User: My target is a retrotransposon gag domain-containing protein from Trifolium medium. What site does my nanobody face?

Target sequence: MKHKPPTFTGGYNPEGAVKWLEEVEIIFEAMRCTEEDKTSLGSYMLREEANHWWKNVRQRIGAGGIVITWEMFKREFWVKYFPADVRNRKMVEFLELKQGNMTVAEYAAKFESLSAFSPYYNTP

Starting nanobody: EVQLVESGGGLVQPGRSLTLSCAASGFLYRNQRMGWYRQAPGKQRELVAAIKSTFTVYADSVKGRFTISRDNAKNSIYLQMNSLRPEDTALYYCAAKLGFFSPDYWGQGTQVTVSS

This is the structural model for those sequences.
């Protein structure tokens, strides 16, 4: 059974952006996409605001006949949809997380939510 | 900090089954992408199966025969391999992807050989 990549419409949705990029990347790997095919298919799955965003960025970074790689796409997408202020806020929340008055279940859920982004926080 | 240890490989006859295990240690296994890859002699390493949360993906060549699963309590993933074929012969690696821009973590690999 073939996997259909999800669409992404844009807007302020950092959790959804991360989820989209992670799922798309796994699907591309399972499909054995070439690097060029990844960029083409990934950009094809962008809709609405995200599609307009990418058209403008592509014009800029592809100037001079530069071939746009999947790595370049991921970096531009990341800067746009998971910006530094969001990353810093989540990092501070994670570093300051304490159980306090939370139940074990509440603490575990909060820890898991914040730790989902931990690979993407700035290192000290 | 992340360490991956595979086990369960071996020599089996065609049509038989094996279960591979990968014990992970380190941070946030439940939320990290993990998967099984394989590399046969002379071929590029290929994805066999991946899991992230409840989302699973399989290579077409193994769909219906292989099942990836996760036991969060043991920080482990498994690969149930049924109806093994000689074409499944490969070195099988456990891998974890912690971020888009960071290197992946890999186990040492476990050999699976399917032969009469």
């Amino acid at each position: 059974m073939k996997h259909k990549p999800p669409t992404f419409t844009g807007g302020y949705n950092p959790e959804g952006a991360v989820k989209w990029l992670e799922e798309v990347e796994i699907i591309f790997e399972a499909m054995r996409c070439t690097e060029e095919d990844k960029t083409s298919l990934g950009s094809y799955m962008l809709r609405e605001e995200a599609n307009h965003w990418w058209k403008n960025v592509r014009q800029r970074i592809g100037a001079g006949g530069i071939v746009i790689t999947w790595e370049m796409f991921k970096r531009e997408f990341w800067v746009k949809y998971f910006p530094a202020d969001v990353r810093n806020r989540k990092m501070v929340e994670f570093l300051e997380l304490k159980q306090g008055n939370m139940t074990v279940a509440e603490y575990a859920a909060k820890f898991e939510s914040l730790s989902a982004f931990s690979p993407y926080y700035n290192t000290p | 900090e992340v360490q991956l240890v595979e086990s369960g490989g071996g020599l089996v006859q065609p049509g038989r089954s094996l279960t591979l295990s990968c014990a992970a240690s380190g941070f946030l296994y439940r939320n990290q992408r993990m998967g099984w890859y394989r590399q046969a002699p002379g071929k590029q390493r290929e994805l066999v199966a991946a899991i992230k949360s409840t989302f699973t993906v399989y290579a077409d060549s193994v769909k219906g025969r292989f099942t990836i699963s996760r036991d969060n309590a043991k920080n482990s993933i498994y690969l149930q391999m049924n109806s093994l074929r000689p074409e499944d012969t490969a070195l099988y690696y456990c891998a974890a992807k912690l971020g888009f821009f960071s290197p992946d973590y890999w186990g040492q690999g476990t050999q699976v050989t399917v032969s009469s």

Advisor: The site is mostly helical. It includes an acidic stretch with target Glu22, Glu25 and Glu29, the nonpolar Ile26, Ile27 and Ala30, and a patch around Lys74, Arg75 and Trp78. Every structure and every verdict on binding here comes from prediction, not measurement. Numbering runs sequentially along each chain, without an antibody scheme. Each step mutates the incumbent, the best nanobody so far.

User: What does Arg33Tyr do in CDR1?

Advisor: It is computed to be unfavorable. Arg33 lies against target Ile26 and forms a salt bridge with Glu29, whereas the tyrosine variant cannot be placed reliably. Losing a positive charge beside the acidic stretch is a likely cause.

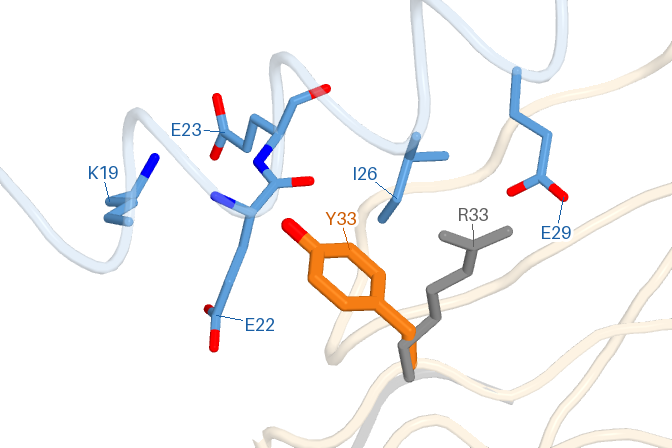
Arg33Tyr near target Ile26 and Glu29, with the old side chain gray, the new one orange and target residues blue. In every panel, a dashed line is a polar contact in that particular model; the text follows the consensus of the predictions, so the two can differ.

User: And Phe101Gly in CDR3?

Advisor: This mutation is computed to be unfavorable. The phenylalanine ring rests on target Lys74, Arg75 and Trp78, and with glycine no dependable pose emerges. Removing the side chain probably leaves that patch uncovered and may loosen the loop.

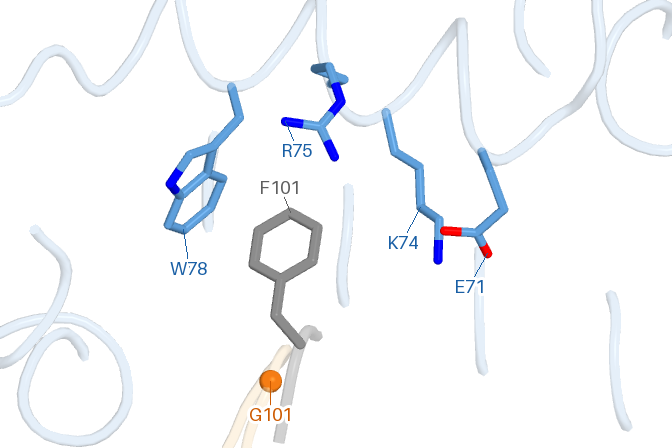
Phe101Gly beside target Lys74, Arg75 and Trp78.

User: How does Tyr58Arg fare in CDR2?

Advisor: It is computed to be neutral, so the starting design remains the incumbent. Either side chain only grazes target His3 and Ala30, which may explain why such different chemistry matters so little.

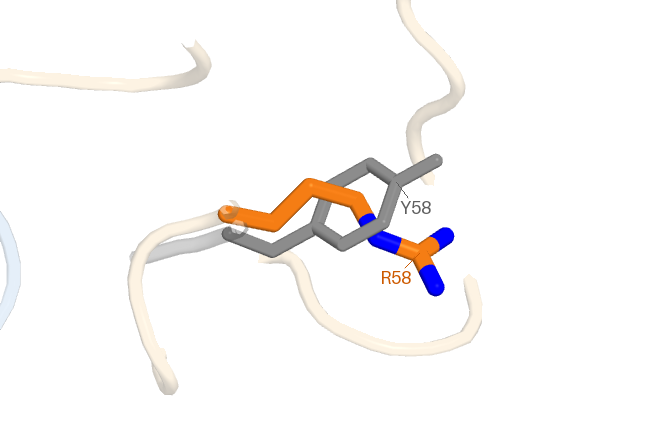
Tyr58Arg, with no target residue close enough to draw.

User: What about Lys97Tyr in CDR3?

Advisor: The step is computed to be strongly unfavorable. Lys97 makes only glancing contact with target Glu25, yet the tyrosine variant has no trustworthy placement. That contact hardly explains so large a loss, though charge attraction or loop shape could be involved.

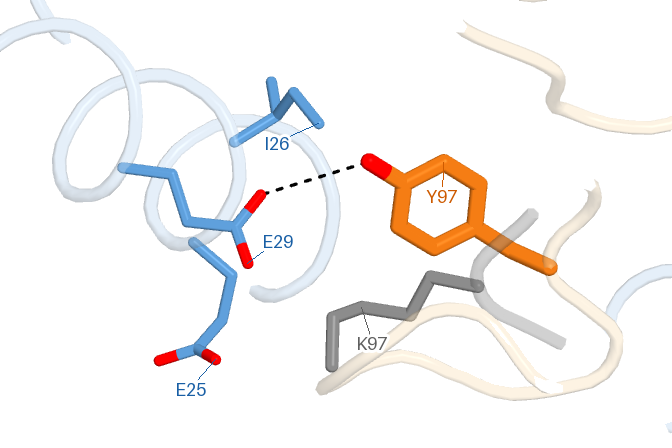
Lys97Tyr near target Glu25, Ile26 and Glu29.

User: What happens with Phe101Val?

Advisor: Valine is computed to be strongly unfavorable. The ring's packing against target Lys74, Arg75 and Trp78 gives way to an uncertain pose. Valine is nonpolar too, so hydrophobic character alone seems insufficient here.

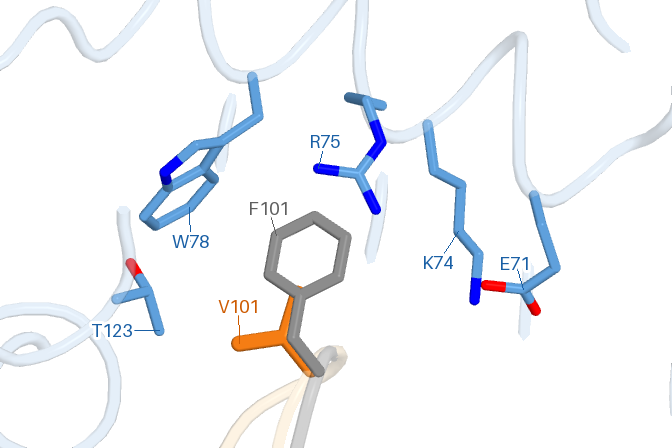
Phe101Val with target Lys74, Arg75 and Trp78.

User: And at the neighboring position, Phe100Ile?

Advisor: It is computed to be favorable and enters the incumbent. Isoleucine keeps the ring's contacts with target Leu21, Glu22, Trp78 and Tyr120, adds Lys74, and makes backbone hydrogen bonds to Lys74 and Tyr120. Binder Val57 also gains contact with target Ile27. A smaller, branched hydrophobic side chain may let CDR3 settle more closely among the helices.

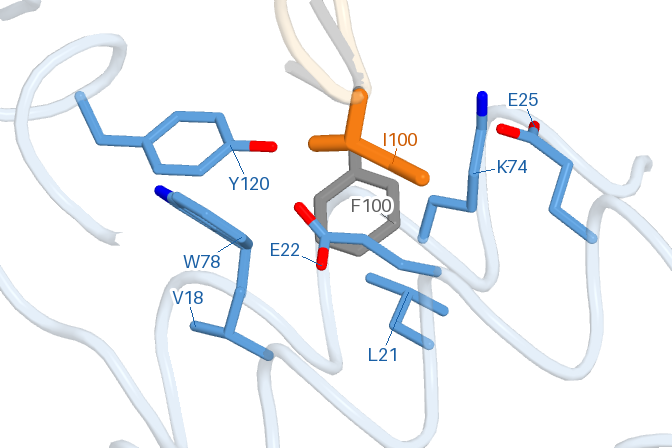
Phe100Ile among target Leu21, Glu22, Lys74, Trp78 and Tyr120.

User: What does Lys52Tyr do in CDR2?

Advisor: This mutation is computed to be favorable and is carried forward with Ile100. Lysine formed a salt bridge with target Glu22, while tyrosine lies against both Lys19 and Glu22. Elsewhere, binder Arg33 gains a salt bridge to target Glu25, and binder Ala50 and Val57 reach target Ile26 and Ala30, respectively. The broader packing and new charge pair plausibly outweigh the loss of the old bridge and of Ile100's backbone hydrogen bond to target Lys74.

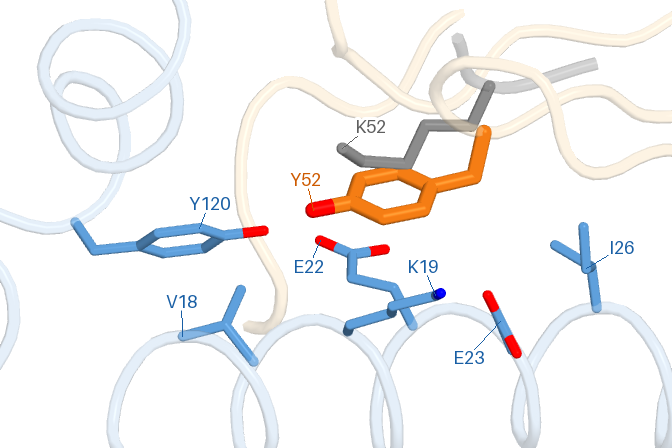
Lys52Tyr beside target Lys19 and Glu22.

User: How about Tyr29Phe + Asp104Ser?

Advisor: The pair is computed to be neutral and is not kept. Neither position 29 in CDR1 nor position 104 in CDR3 touches the target consistently, before or after.

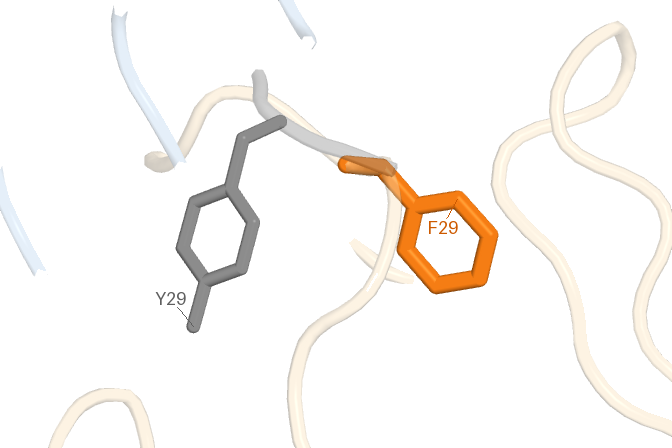
Tyr29Phe, with no target residue near enough to show.

User: What comes of Phe101Ile?

Advisor: Isoleucine here is computed to be strongly unfavorable. Phenylalanine covered target Lys74, Arg75 and Trp78, and without it the complex cannot be modelled with confidence. A flat ring probably suits the tryptophan and the long stems of the basic residues better than a branched chain does.

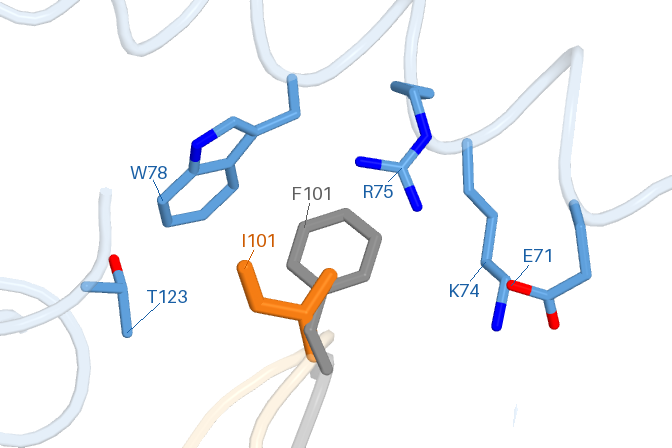
Phe101Ile near target Lys74, Arg75 and Trp78.

User: And Tyr29Leu + Tyr58Thr?

Advisor: Together they are computed to make little difference, and the incumbent stays. Binder position 29 still lacks a steady contact, and Thr58 brushes target His3 where tyrosine brushed His3 and Ala30. Neither ring appears to contribute much in this design.

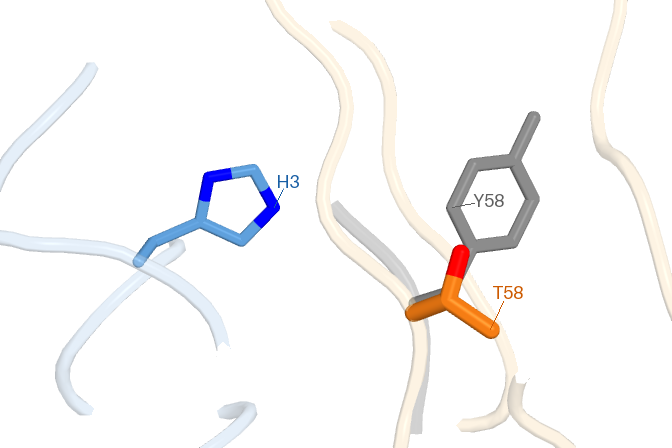
Tyr58Thr beside target His3.

User: What does Val57Ile do in CDR2?

Advisor: It is computed to be unfavorable. Isoleucine meets the same target residues as valine, His3, Ile26, Ile27 and Ala30, but binder Ala50 loses its contact with target Ile26. The extra carbon may hold the neighboring surfaces apart.

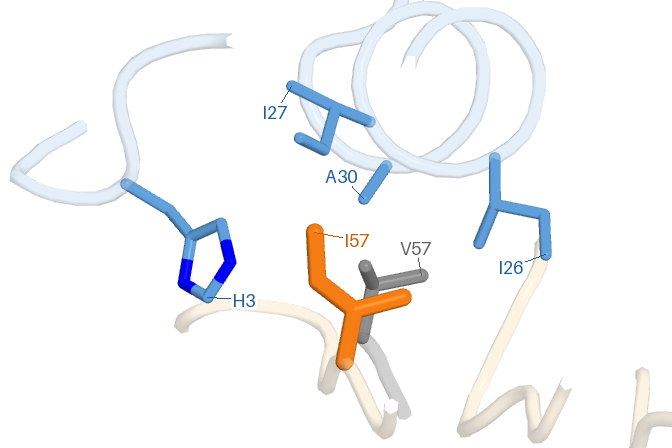
Val57Ile with target His3, Ile26, Ile27 and Ala30.

User: How does Thr56His + Phe101Met compare?

Advisor: The combination is computed to be unfavorable. In CDR2, His56 makes a backbone hydrogen bond to target His3, which threonine only skimmed. Met101, however, trades the ring's packing for faint contacts with target Glu71, Lys74 and Trp78. That loss may dominate, although the step does not separate the mutations.

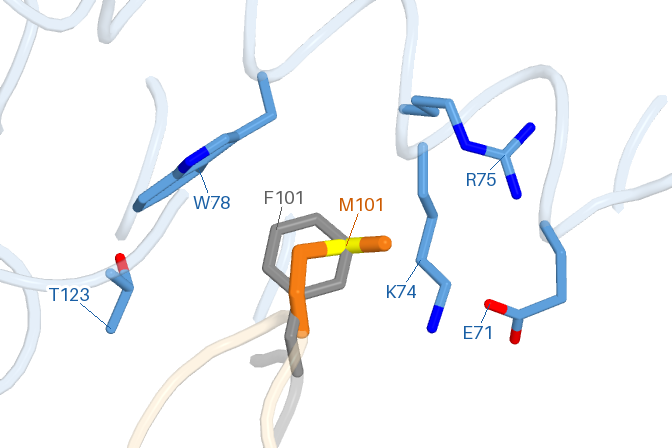
Phe101Met near target Glu71, Lys74, Arg75 and Trp78.

User: What about Val57Asn + Ile100Trp?

Advisor: This step is computed to be strongly unfavorable. Val57 sat against the target's Ile26 patch and Ile100 against its Leu21 and Trp78, but the variant has no reliable pose. A polar amide on a nonpolar surface, an oversized ring in CDR3, or both could be responsible.

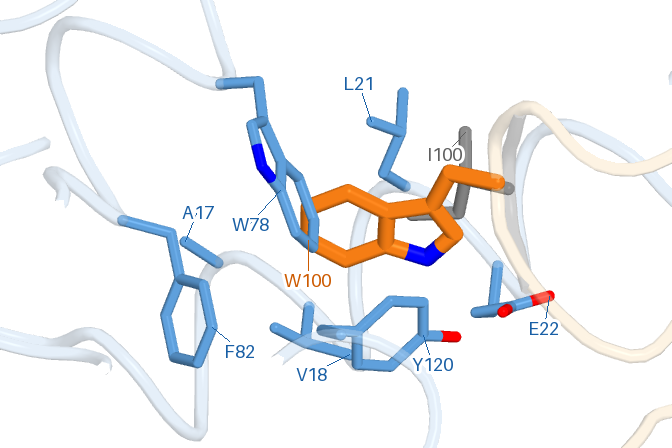
Ile100Trp among target Val18, Leu21, Trp78 and Tyr120.

User: And Ile100Tyr + Phe101Ile?

Advisor: Changing both is computed to be strongly unfavorable. Tyr100 retains target Leu21, Lys74, Trp78 and Tyr120, loses Glu22 and hydrogen-bonds to Glu25. Ile101 leaves the phenylalanine's patch for target Thr123. Phe101Ile was already very costly alone, so the tyrosine's share is unclear, but its hydrogen bond does not rescue the pair.

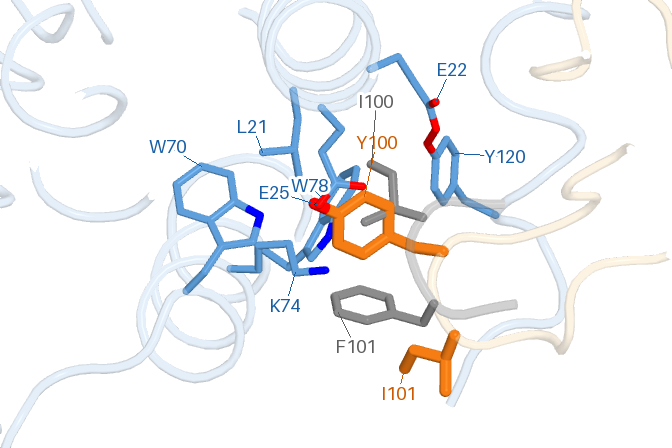
Ile100Tyr + Phe101Ile with target Leu21, Glu25, Lys74, Trp78 and Tyr120.

User: What happens with Gly99Phe + Ile100Leu?

Advisor: These CDR3 mutations are computed to be strongly unfavorable. Gly99 lightly touched target Glu22, Pro119 and Tyr120, while Phe99 grazes only Glu22. Leu100 keeps target Leu21, Glu22 and Trp78 but loses Lys74 and Tyr120, and the nanobody shifts position. The loop may need glycine's small size, isoleucine's shape, or both.

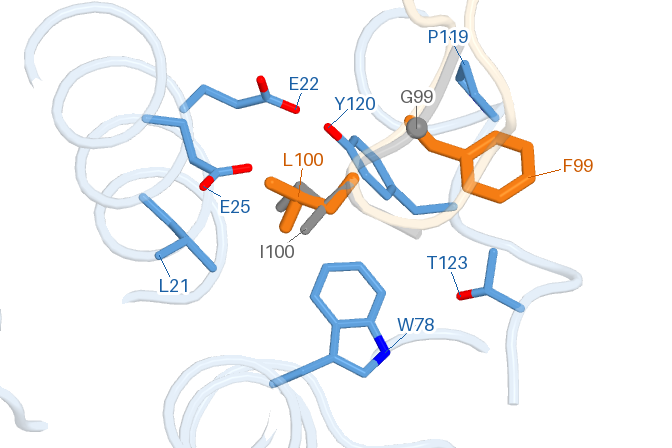
Gly99Phe + Ile100Leu near target Leu21, Glu22, Trp78 and Tyr120.

User: How does Val57Ala + Ala59Ile fare in CDR2?

Advisor: The pair is computed to be favorable, and both join the incumbent. Of valine's target contacts, Ala57 keeps only Ile26. Ile59 now rests on target Ala30, where alanine had no steady contact, and binder Ile100 gains target Val18. Moving nonpolar bulk along the strand may improve the overall fit, but neither mutation can be credited alone.

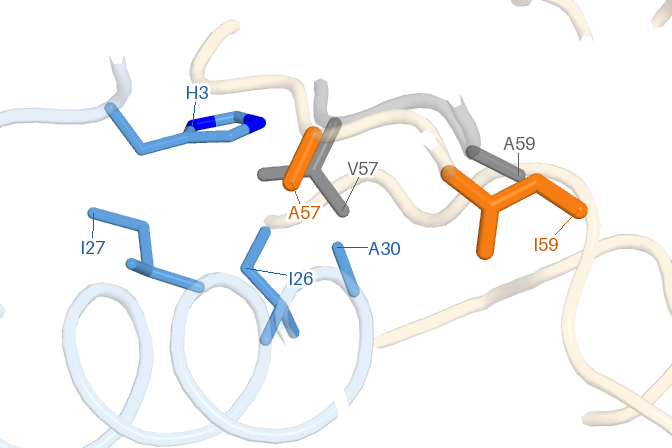
Val57Ala + Ala59Ile beside target His3, Ile26, Ile27 and Ala30.

User: What does Leu28Thr + Tyr29Phe do in CDR1?

Advisor: It is computed to be strongly unfavorable. In this incumbent, Tyr29 lies against target Ser115 and Pro119, while Leu28 has no lasting target contact. The variant cannot be positioned with confidence. Tyr29Phe was tolerated in an earlier pair, when that position was not engaged, so perhaps its hydroxyl now matters, or Leu28 supports the loop's shape.

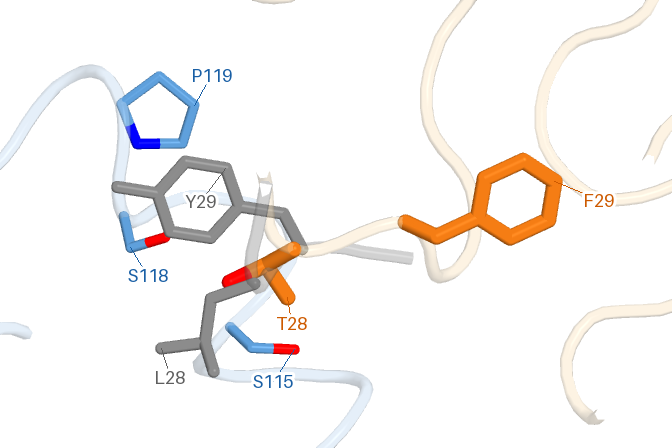
Leu28Thr + Tyr29Phe near target Ser115, Ser118 and Pro119.

User: And Phe101Gln?

Advisor: Glutamine is computed to be strongly unfavorable. No convincing pose replaces the ring's contacts with target Lys74, Arg75 and Trp78. A flexible polar side chain presumably cannot supply the broad nonpolar face this patch seems to prefer.

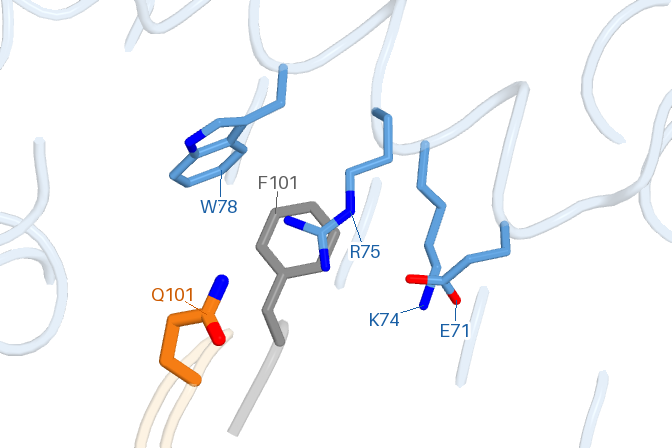
Phe101Gln with target Lys74, Arg75 and Trp78.

User: What about Ile100His?

Advisor: That mutation is computed to be strongly unfavorable. Isoleucine nestled against target Val18, Leu21, Glu22 and Trp78, with a backbone hydrogen bond to Tyr120. Histidine merely brushes target Glu71, Lys74 and Tyr120. Binder Phe101 exchanges target Lys74 for Tyr120 and Thr123, while binder Tyr29 and Arg33 lose packing against target Pro119 and Glu25, respectively. The polar ring probably fits this largely hydrophobic spot poorly, disturbing the wider interface.

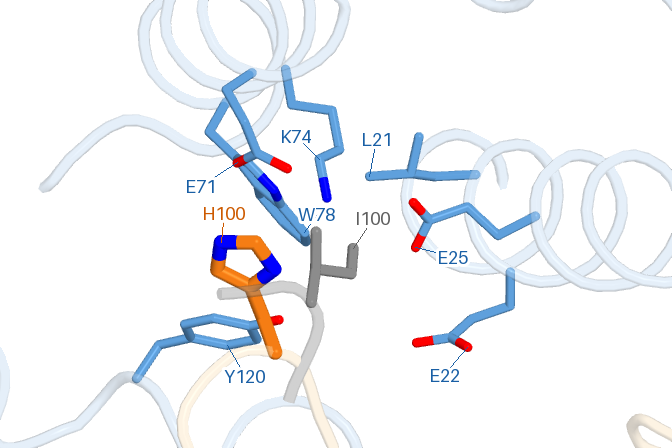
Ile100His among target Leu21, Glu71, Lys74, Trp78 and Tyr120.

User: Which design is best overall?

Advisor: It is the incumbent carrying Lys52Tyr + Val57Ala + Ala59Ile + Phe100Ile. It is computed to be far more favorable than the start, and its interface is predicted with confidence.

Final nanobody: EVQLVESGGGLVQPGRSLTLSCAASGFLYRNQRMGWYRQAPGKQRELVAAIYSTFTAYIDSVKGRFTISRDNAKNSIYLQMNSLRPEDTALYYCAAKLGIFSPDYWGQGTQVTVSS

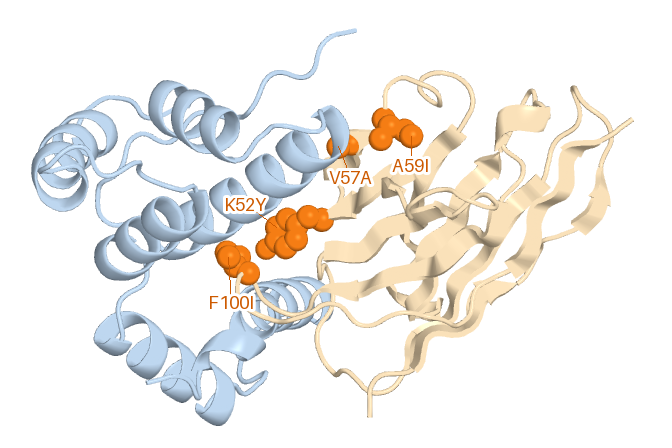
The whole final complex, with the target pale blue, the binder pale orange and side chains that differ from the start as orange spheres.

User: What does this target want from a binder?

Advisor: The predictions favor two differently shaped hydrophobic residues in CDR3: a branched Ile100 against target Val18, Leu21 and Trp78, and an aromatic Phe101 across target Lys74, Arg75 and Trp78.

Along the acidic stretch, they favor a positive Arg33, which pairs with target Glu22 and Glu25 in the final design, and keeping Lys97. Position 52 does better with tyrosine against target Lys19 and Glu22 than with lysine.

The target's Ile26, Ile27 and Ala30 take a nonpolar cover from binder Leu47, Ala50, Phe55 and the combination of small Ala57 with larger Ile59. Binder Tyr29 covers target Ser115 and Pro119. Framework Tyr37, Glu46 and Lys63 add polar links to target Glu29, Arg32 and the Met1 backbone, respectively, though no step tests them.

The predictions argue against replacing Phe101, putting histidine at 100, enlarging 57 to isoleucine, or exchanging the positive residues at 33 and 97 for tyrosine. The paired changes at 28 and 29 and at 99 and 100 also call for caution, while position 58 appears tolerant of quite different side chains.